# A nanobody against Cmr5

## The starting design

The target was bacterial Cmr5, a protein associated with type III-B CRISPR systems. Every structure and binding outcome here was computed, and none was measured.

Target sequence: MREDRGITNLEIQCAKLGRELADIEKVNEKLFNEALAVLEEQGLYAMFLYVRARYNEAKDSISDKSLFFFQNIFGDRLGKEEDIQEDIQEDILEAVKKLAQNLDDLLFARDLLRTALSYARYFLKAKGGRGS

Starting nanobody: QVQLVETGGGLVQPGGSLRLSCAASGFSMRFRLMGWARQVPGKGLEWVSYIFTKNYIQYQDSVKGRFTISRDNAKSTVYLQMNSLKPEDTAVYYCATVLRPSELQSGNVSWGQGTQVTVSS

Structure prediction before any mutation:
Amino acid sequence: MREDRGITNLEIQCAKLGRELADIEKVNEKLFNEALAVLEEQGLYAMFLYVRARYNEAKDSISDKSLFFFQNIFGDRLGKEEDIQEDIQEDILEAVKKLAQNLDDLLFARDLLRTALSYARYFLKAKGGRGS
Amino acid sequence: QVQLVETGGGLVQPGGSLRLSCAASGFSMRFRLMGWARQVPGKGLEWVSYIFTKNYIQYQDSVKGRFTISRDNAKSTVYLQMNSLKPEDTAVYYCATVLRPSELQSGNVSWGQGTQVTVSS
Repeated sequence: MREDRGITNLEIQCAKLGRELADIEKVNEKLFNEALAVLEEQGLYAMFLYVRARYNEAKDSISDKSLFFFQNIFGDRLGKEEDIQEDIQEDILEAVKKLAQNLDDLLFARDLLRTALSYARYFLKAKGGRGS
Repeated sequence: QVQLVETGGGLVQPGGSLRLSCAASGFSMRFRLMGWARQVPGKGLEWVSYIFTKNYIQYQDSVKGRFTISRDNAKSTVYLQMNSLKPEDTAVYYCATVLRPSELQSGNVSWGQGTQVTVSS
């Protein structure tokens, strides 16, 4: 039986996402501070929409790495069946809509991403001491 | 039920080109990592390339600059454009998908039946 605590494994996965986000070109602490604020005040969908609207050069990398992360966590809950909705939305926004079909999944995804963004900010602080 | 059908293999001279296609059915490709692996007889399978989104793509070093993976979710199809082919590229090429990207190496991978690519003078 797997004896890993789910929280420990998930925290490691969040930290990995945080490092990947911090390594994206054209990101800075301001981006992650704003993303965290929108996430906390308005939720997961709003946060991705804000980042996509505000940070054109980083938006796709942030979305793709976050979607990759969510697909690892949620699996079938995101993409098992053919998409019935005909929206031409970004994949990450559609994924969040699918998560929102279950409140527990949505709140869990929000907590995971908040943790990952917090790590991203910390990794950037460590790099920022050296200058660009 | 996940089904993957490869086409486009064949015999080609060194320096030539082939385009492999993989028709997917029984699942939505939208959030799926799709990829190509190859098996050289007498050796294990090795990943050649995979694509998650149009902006999230990886290639094995030996094929970078020569091979291009792409996907068309509306047609449920993944492509591998193979240019500047070398005899070392001779292999059976398999289309593959995983539900969770972390399963690429040790997870539950769904495979097609494979298509032979032979690069020979």

Residues are numbered sequentially along each chain, without an antibody numbering scheme.

The nanobody sat across the target helix bearing Asp64, Leu67, Phe68, Gln71 and Asn72. Its CDR2 covered the Asp64 end, while CDR3 covered the Asn72 end and the following loop. In CDR1, Arg30 formed a salt bridge with target Asp91, and Phe31 lay against a patch including target Leu67, Leu78 and Ala95.

## CDR1 and the edge of CDR2

The first mutant was Phe27Leu, and the model predicted impaired binding. Neither side chain held a steady contact with the target, so the interface offered no explanation. The aromatic ring may have supported the shape of CDR1.

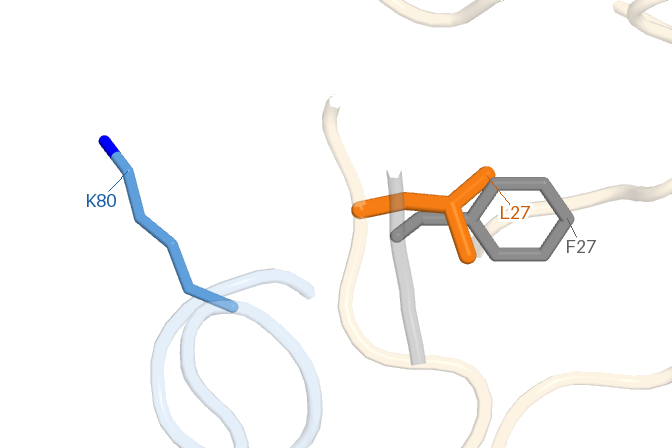
Phe27Leu near target Lys80, with the old side chain in gray, the new one in orange and the target in blue. Throughout, dashed lines are the polar contacts of just the one model drawn; the text counts only contacts that most of the models share.

Versus the parent sequence, Asn55Arg was predicted to bind about equally well. The binder's asparagine had only grazed target Asp60 and Asp64, whereas arginine formed salt bridges with both. Exposed charge pairs often gain little, because water must be displaced and a flexible side chain held still, which may have applied here. Asn55 stayed.

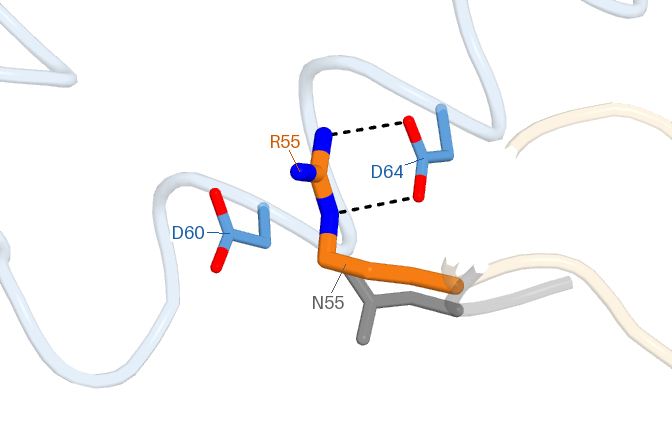
Asn55Arg beside target Asp60 and Asp64.

Ser28Ile with Phe31Asn was worth a look, as the pair improved predicted binding. The pose shifted. Position 28 traded faint contact with target Gly79 and Glu81 for faint contact with Ile84, Gln85 and Glu86. Asn31 rested on target Ile84, away from the patch that phenylalanine had covered.

The binder's Arg30 lost its salt bridge, but CDR2 gained contacts: Tyr50 with target Phe68, Phe52 with Gln71, and Asn55 with Ser61. Removing the ring may have let the nanobody settle more fully onto the helix, though neither change was tested alone. This mutant became the parent sequence.

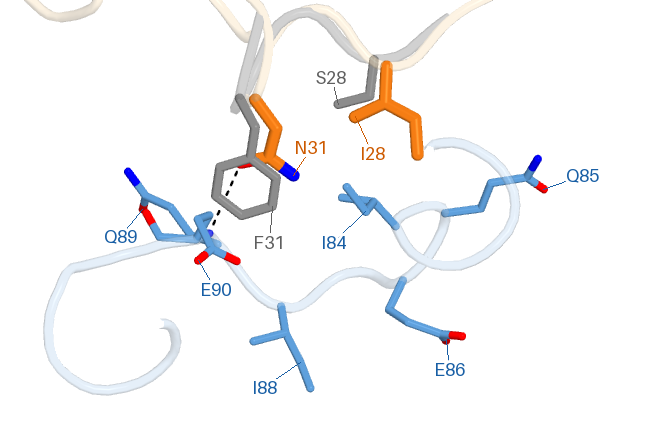
Ser28Ile and Phe31Asn with target Ile84, Gln85, Glu86 and Ile88 to Glu90, the old binder laid onto the new pose.

## CDR2 and CDR3 over the central helix

Scoring Tyr56His with Leu99Thr suggested much poorer binding. The binder's Tyr56 had hydrogen-bonded to target Glu20 and lain against Glu20, Lys65 and Phe68. The shorter histidine kept only Phe68. Thr99 left target Glu81 for Gly75 and Asp76, and its backbone bonded to Gln71.

The pose shifted again, adding polar contacts but pulling the binder's Tyr50 and Asn55 off the helix. Losing the tyrosine's reach was a plausible cause, but could not be separated from the change at 99. Both changes were dropped.

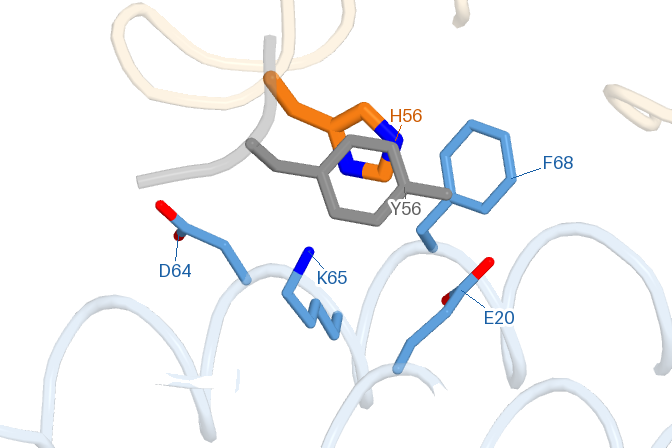
Tyr56His among target Glu20, Asp64, Lys65 and Phe68.

All told, the Phe52Trp mutant was expected to bind far more weakly. Tryptophan met the same target residues as phenylalanine, namely Leu67, Phe68 and Gln71, while the binder's Arg100 lost contact with target Gly75. That hardly accounted for so large a drop. Perhaps the site was already full and the larger ring strained the fit. Phe52 was retained.

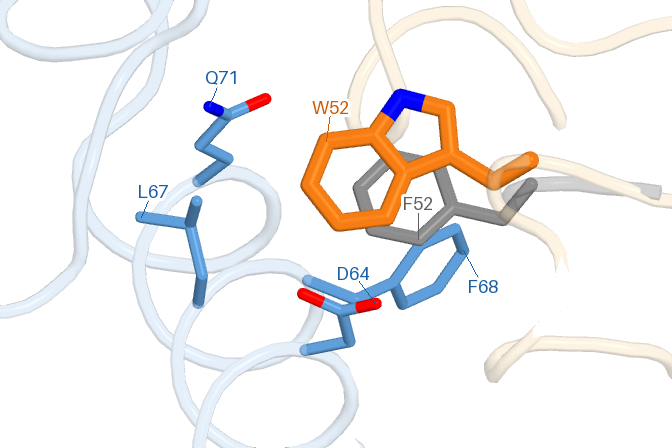
Phe52Trp beside target Asp64, Leu67, Phe68 and Gln71.

For Tyr56Asn with Arg100Ser, the model returned severely impaired binding. It could not place the mutant reliably, so there were no new contacts to read. In the parent sequence, Tyr56 had reached target Glu20, and Arg100 had lain along target Gly75 and Asp76 while bonding to the backbone of Gly79. Shortening both probably removed supports on two sides of the interface. The pair was discarded.

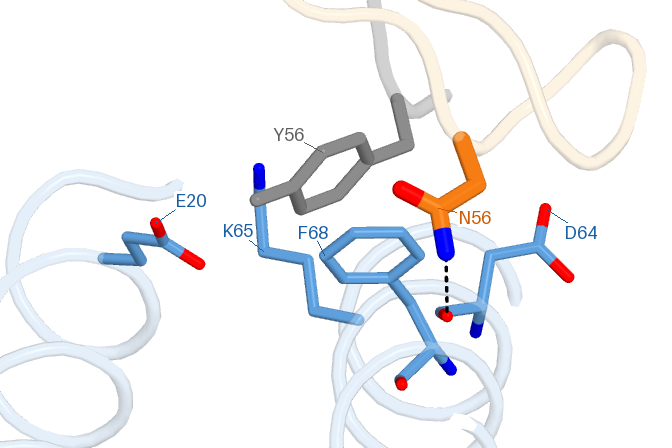
Tyr56Asn with target Glu20, Asp64, Lys65 and Phe68.

Compared with the parent sequence, Ile28Leu with Phe52Trp was predicted to bind far worse. Leu28 settled against target Asp87, replacing isoleucine's light contacts with Ile84 to Glu86. Trp52 again found no new partners. Since tryptophan alone had caused a large drop, it could account for this one, leaving the effect of leucine unknown. Neither was kept.

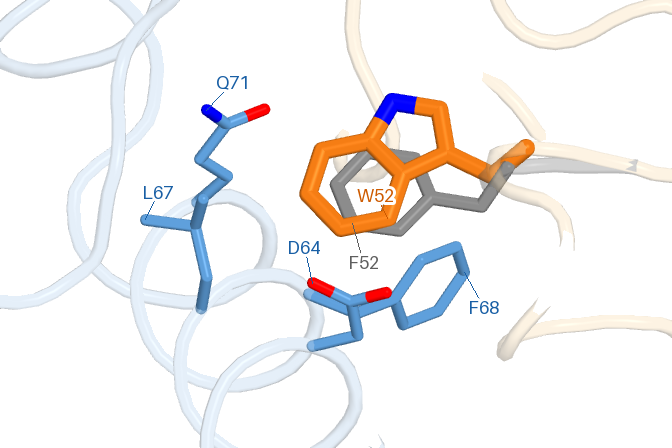
Phe52Trp against target Asp64, Leu67, Phe68 and Gln71.

Leu33Phe with Leu99Arg merited a look for its weaker predicted binding. Like leucine, Phe33 only brushed target Phe68. Arg99 exchanged contact with target Glu81 for a salt bridge to Asp76. However, the binder's Arg100 left Asp76 and approached the positive target Lys98, while the binder's Glu103 came near the negative Asp76. These repulsions may have outweighed the new bridge, although a cost from Phe33 could not be excluded. The parent sequence stood.

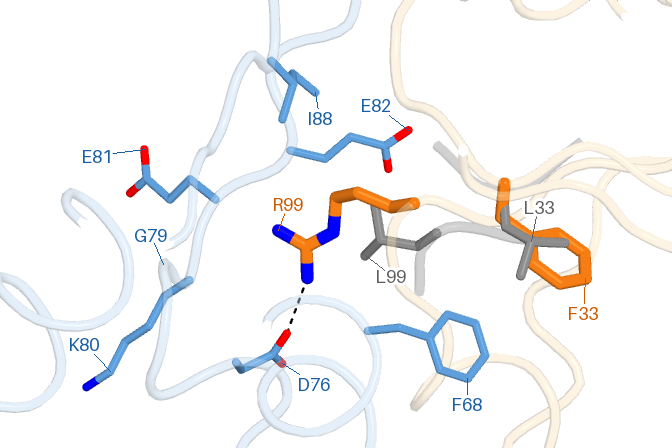
Leu99Arg and Leu33Phe with target residues including Phe68, Asp76 and Glu81.

Scoring Leu33Phe with Thr53Val pointed to far poorer binding. No dependable pose emerged. The binder's Thr53 had hydrogen-bonded to target Asp64, and valine replaces that hydroxyl with a methyl group, which would leave the carboxylate without this partner. Phe33 had allowed a pose in the previous mutant, making valine the likelier cause without proving it. Both were set aside.

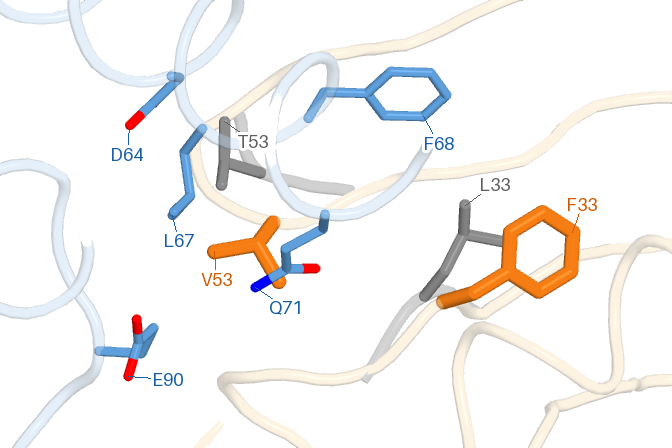
Thr53Val and Leu33Phe laid onto the parent sequence's pose, with target Asp64, Leu67, Phe68, Gln71 and Glu90.

Overall, the mutant carrying Asn55Tyr and Pro101His was expected to bind much more weakly. Tyr55 spread over target Asp60, Ser61 and Asp64, but lacked asparagine's hydrogen bond to Asp64. Pro101 had nestled against target Phe68, Gln71 and Asn72, whereas histidine touched only Gln71. The binder's Tyr50 and Arg100 also lost contacts. Proline's compact, rigid ring may have held CDR3 in place, but either change could have been responsible, and neither went forward.

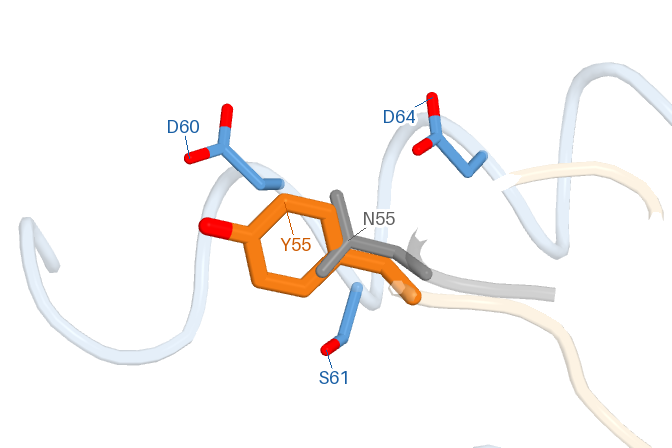
Asn55Tyr beside target Asp60, Ser61 and Asp64.

## The rim of the interface

The model output for Gly26Glu indicated improved binding. Position 26 had no lasting target contact before or after. Further along CDR1, however, Ile28 now rested on target Glu86, and Asn31 touched target Glu90 and bonded to the backbone of Ile88. The binder's Arg100 lost some contact with target Asp76. Replacing a flexible glycine may have steadied CDR1 against the target's acidic loop. Glu26 joined Ile28 and Asn31 in the parent sequence.

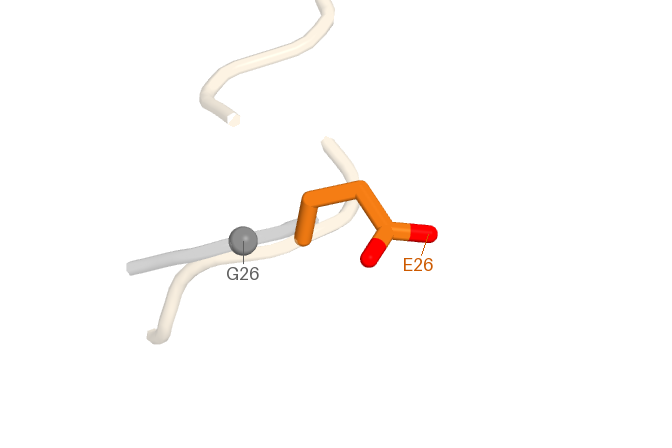
Gly26Glu, with no target residue close enough to be drawn.

Against this parent sequence, Asn55Thr was predicted to bind far worse. The binder's asparagine had packed against and hydrogen-bonded to target Ser61 and Asp64, with a backbone bond to Lys65. Threonine kept only a bond to Asp64, and salt bridges elsewhere to target Glu81 and Asp76 disappeared. A short, branched side chain probably could not reproduce the amide's network. Arginine had been tolerated here, but it was longer and was tested before the pose shifted. Asn55 remained.

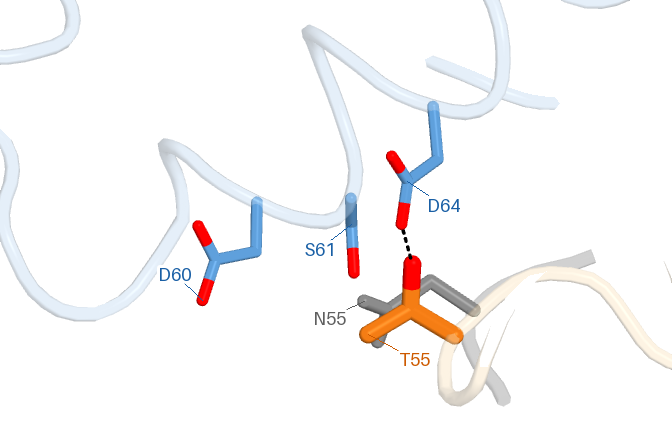
Asn55Thr with target Asp60, Ser61 and Asp64.

Leu99Ile deserved attention, since it sharply reduced predicted binding. The binder's leucine had touched target Glu81 and Ile84, while isoleucine reached only Glu81. The salt bridge from binder Arg32 to Glu81 was also lost, and Ile28 and Asn55 each gained a contact. Moving the branch closer to the backbone probably spoiled the fit against Ile84, though the drop was large for so modest a difference. Leu99 was kept.

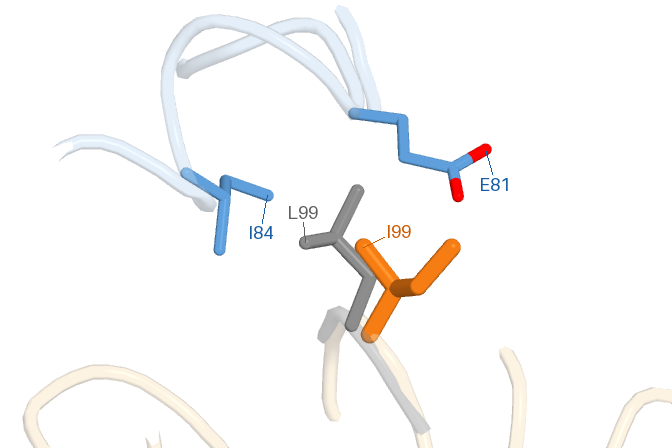
Leu99Ile next to target Glu81 and Ile84.

Scoring Ile28Tyr suggested much weaker binding. Ile28 had lain against target Glu86 and bonded to it through its own backbone. Tyrosine instead lay on target Gly79 and Lys80, and the binder's Arg32 and Arg100 lost contacts. The ring was perhaps too bulky for the place beside Glu86, drawing CDR1 away from it. The change was rejected.

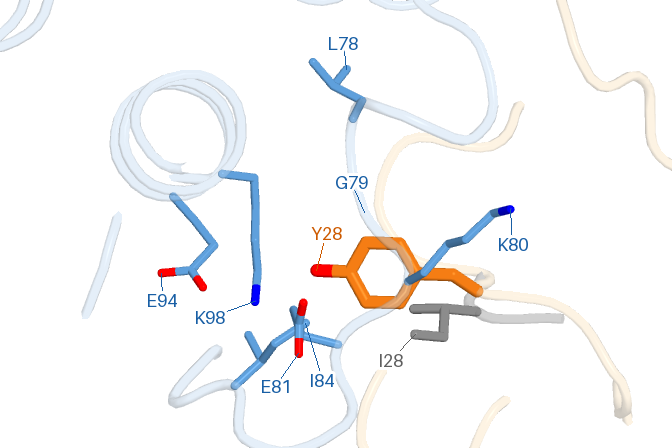
Ile28Tyr with target residues including Gly79, Lys80, Glu81 and Ile84, the old binder laid onto the new pose.

All told, the Thr53Gln mutant was predicted to bind more strongly. Glutamine gave up threonine's hydrogen bond to target Asp64 but still lay against that residue, and it also reached Leu67 and bonded to Gln89. The binder's Ile28 and Arg30 both gained contact with target Asp87.

A longer polar side chain apparently linked the helix to the acidic loop, which valine could not have done. Binder Arg32 lost its salt bridge to target Glu81 and Arg100 lost two contacts, so these were probably dispensable. Gln53 was carried forward.

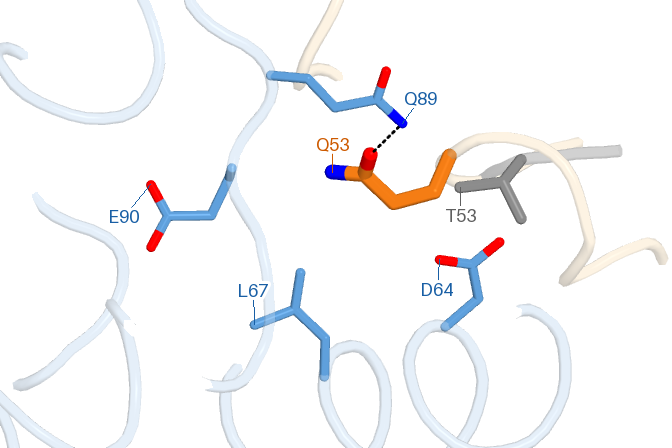
Thr53Gln among target Asp64, Leu67, Gln89 and Glu90.

## What Cmr5 asks of a binder

The best design combined Gly26Glu, Ser28Ile, Phe31Asn and Thr53Gln. Its interface was modelled with confidence, and its predicted binding was far better than that of the starting design.

Final nanobody: QVQLVETGGGLVQPGGSLRLSCAASEFIMRNRLMGWARQVPGKGLEWVSYIFQKNYIQYQDSVKGRFTISRDNAKSTVYLQMNSLKPEDTAVYYCATVLRPSELQSGNVSWGQGTQVTVSS

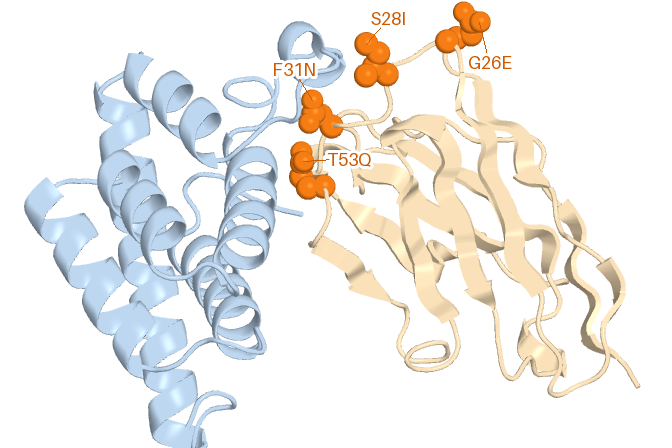
The final complex, with the target in pale blue, the binder in pale orange and the changed side chains as orange spheres.

The predictions favored a close, largely nonpolar cover for target Phe68, supplied by the binder's Leu33, Tyr50, Phe52, Tyr56, Pro101 and Leu104. Position 52 preferred phenylalanine to tryptophan. Tyr56, Arg100 and Pro101 looked worth preserving, although each was replaced only alongside another change.

Around target Asp64, the predictions favored neutral amides: Asn55 for hydrogen bonds to the helix and Gln53 to reach target Gln89. Along the target stretch from Glu81 to Glu90, they favored aliphatic Ile28 and Leu99, with Asn31 bonding to the target backbone. Just outside the contact area, glutamate at binder position 26 and phenylalanine at 27 were preferred.

The predictions argued against larger rings at binder positions 28 and 52, threonine at 55 and isoleucine at 99. Introducing arginines that paired with the target's acidic residues brought no predicted gain, and side chains of the right length and shape appeared to matter more.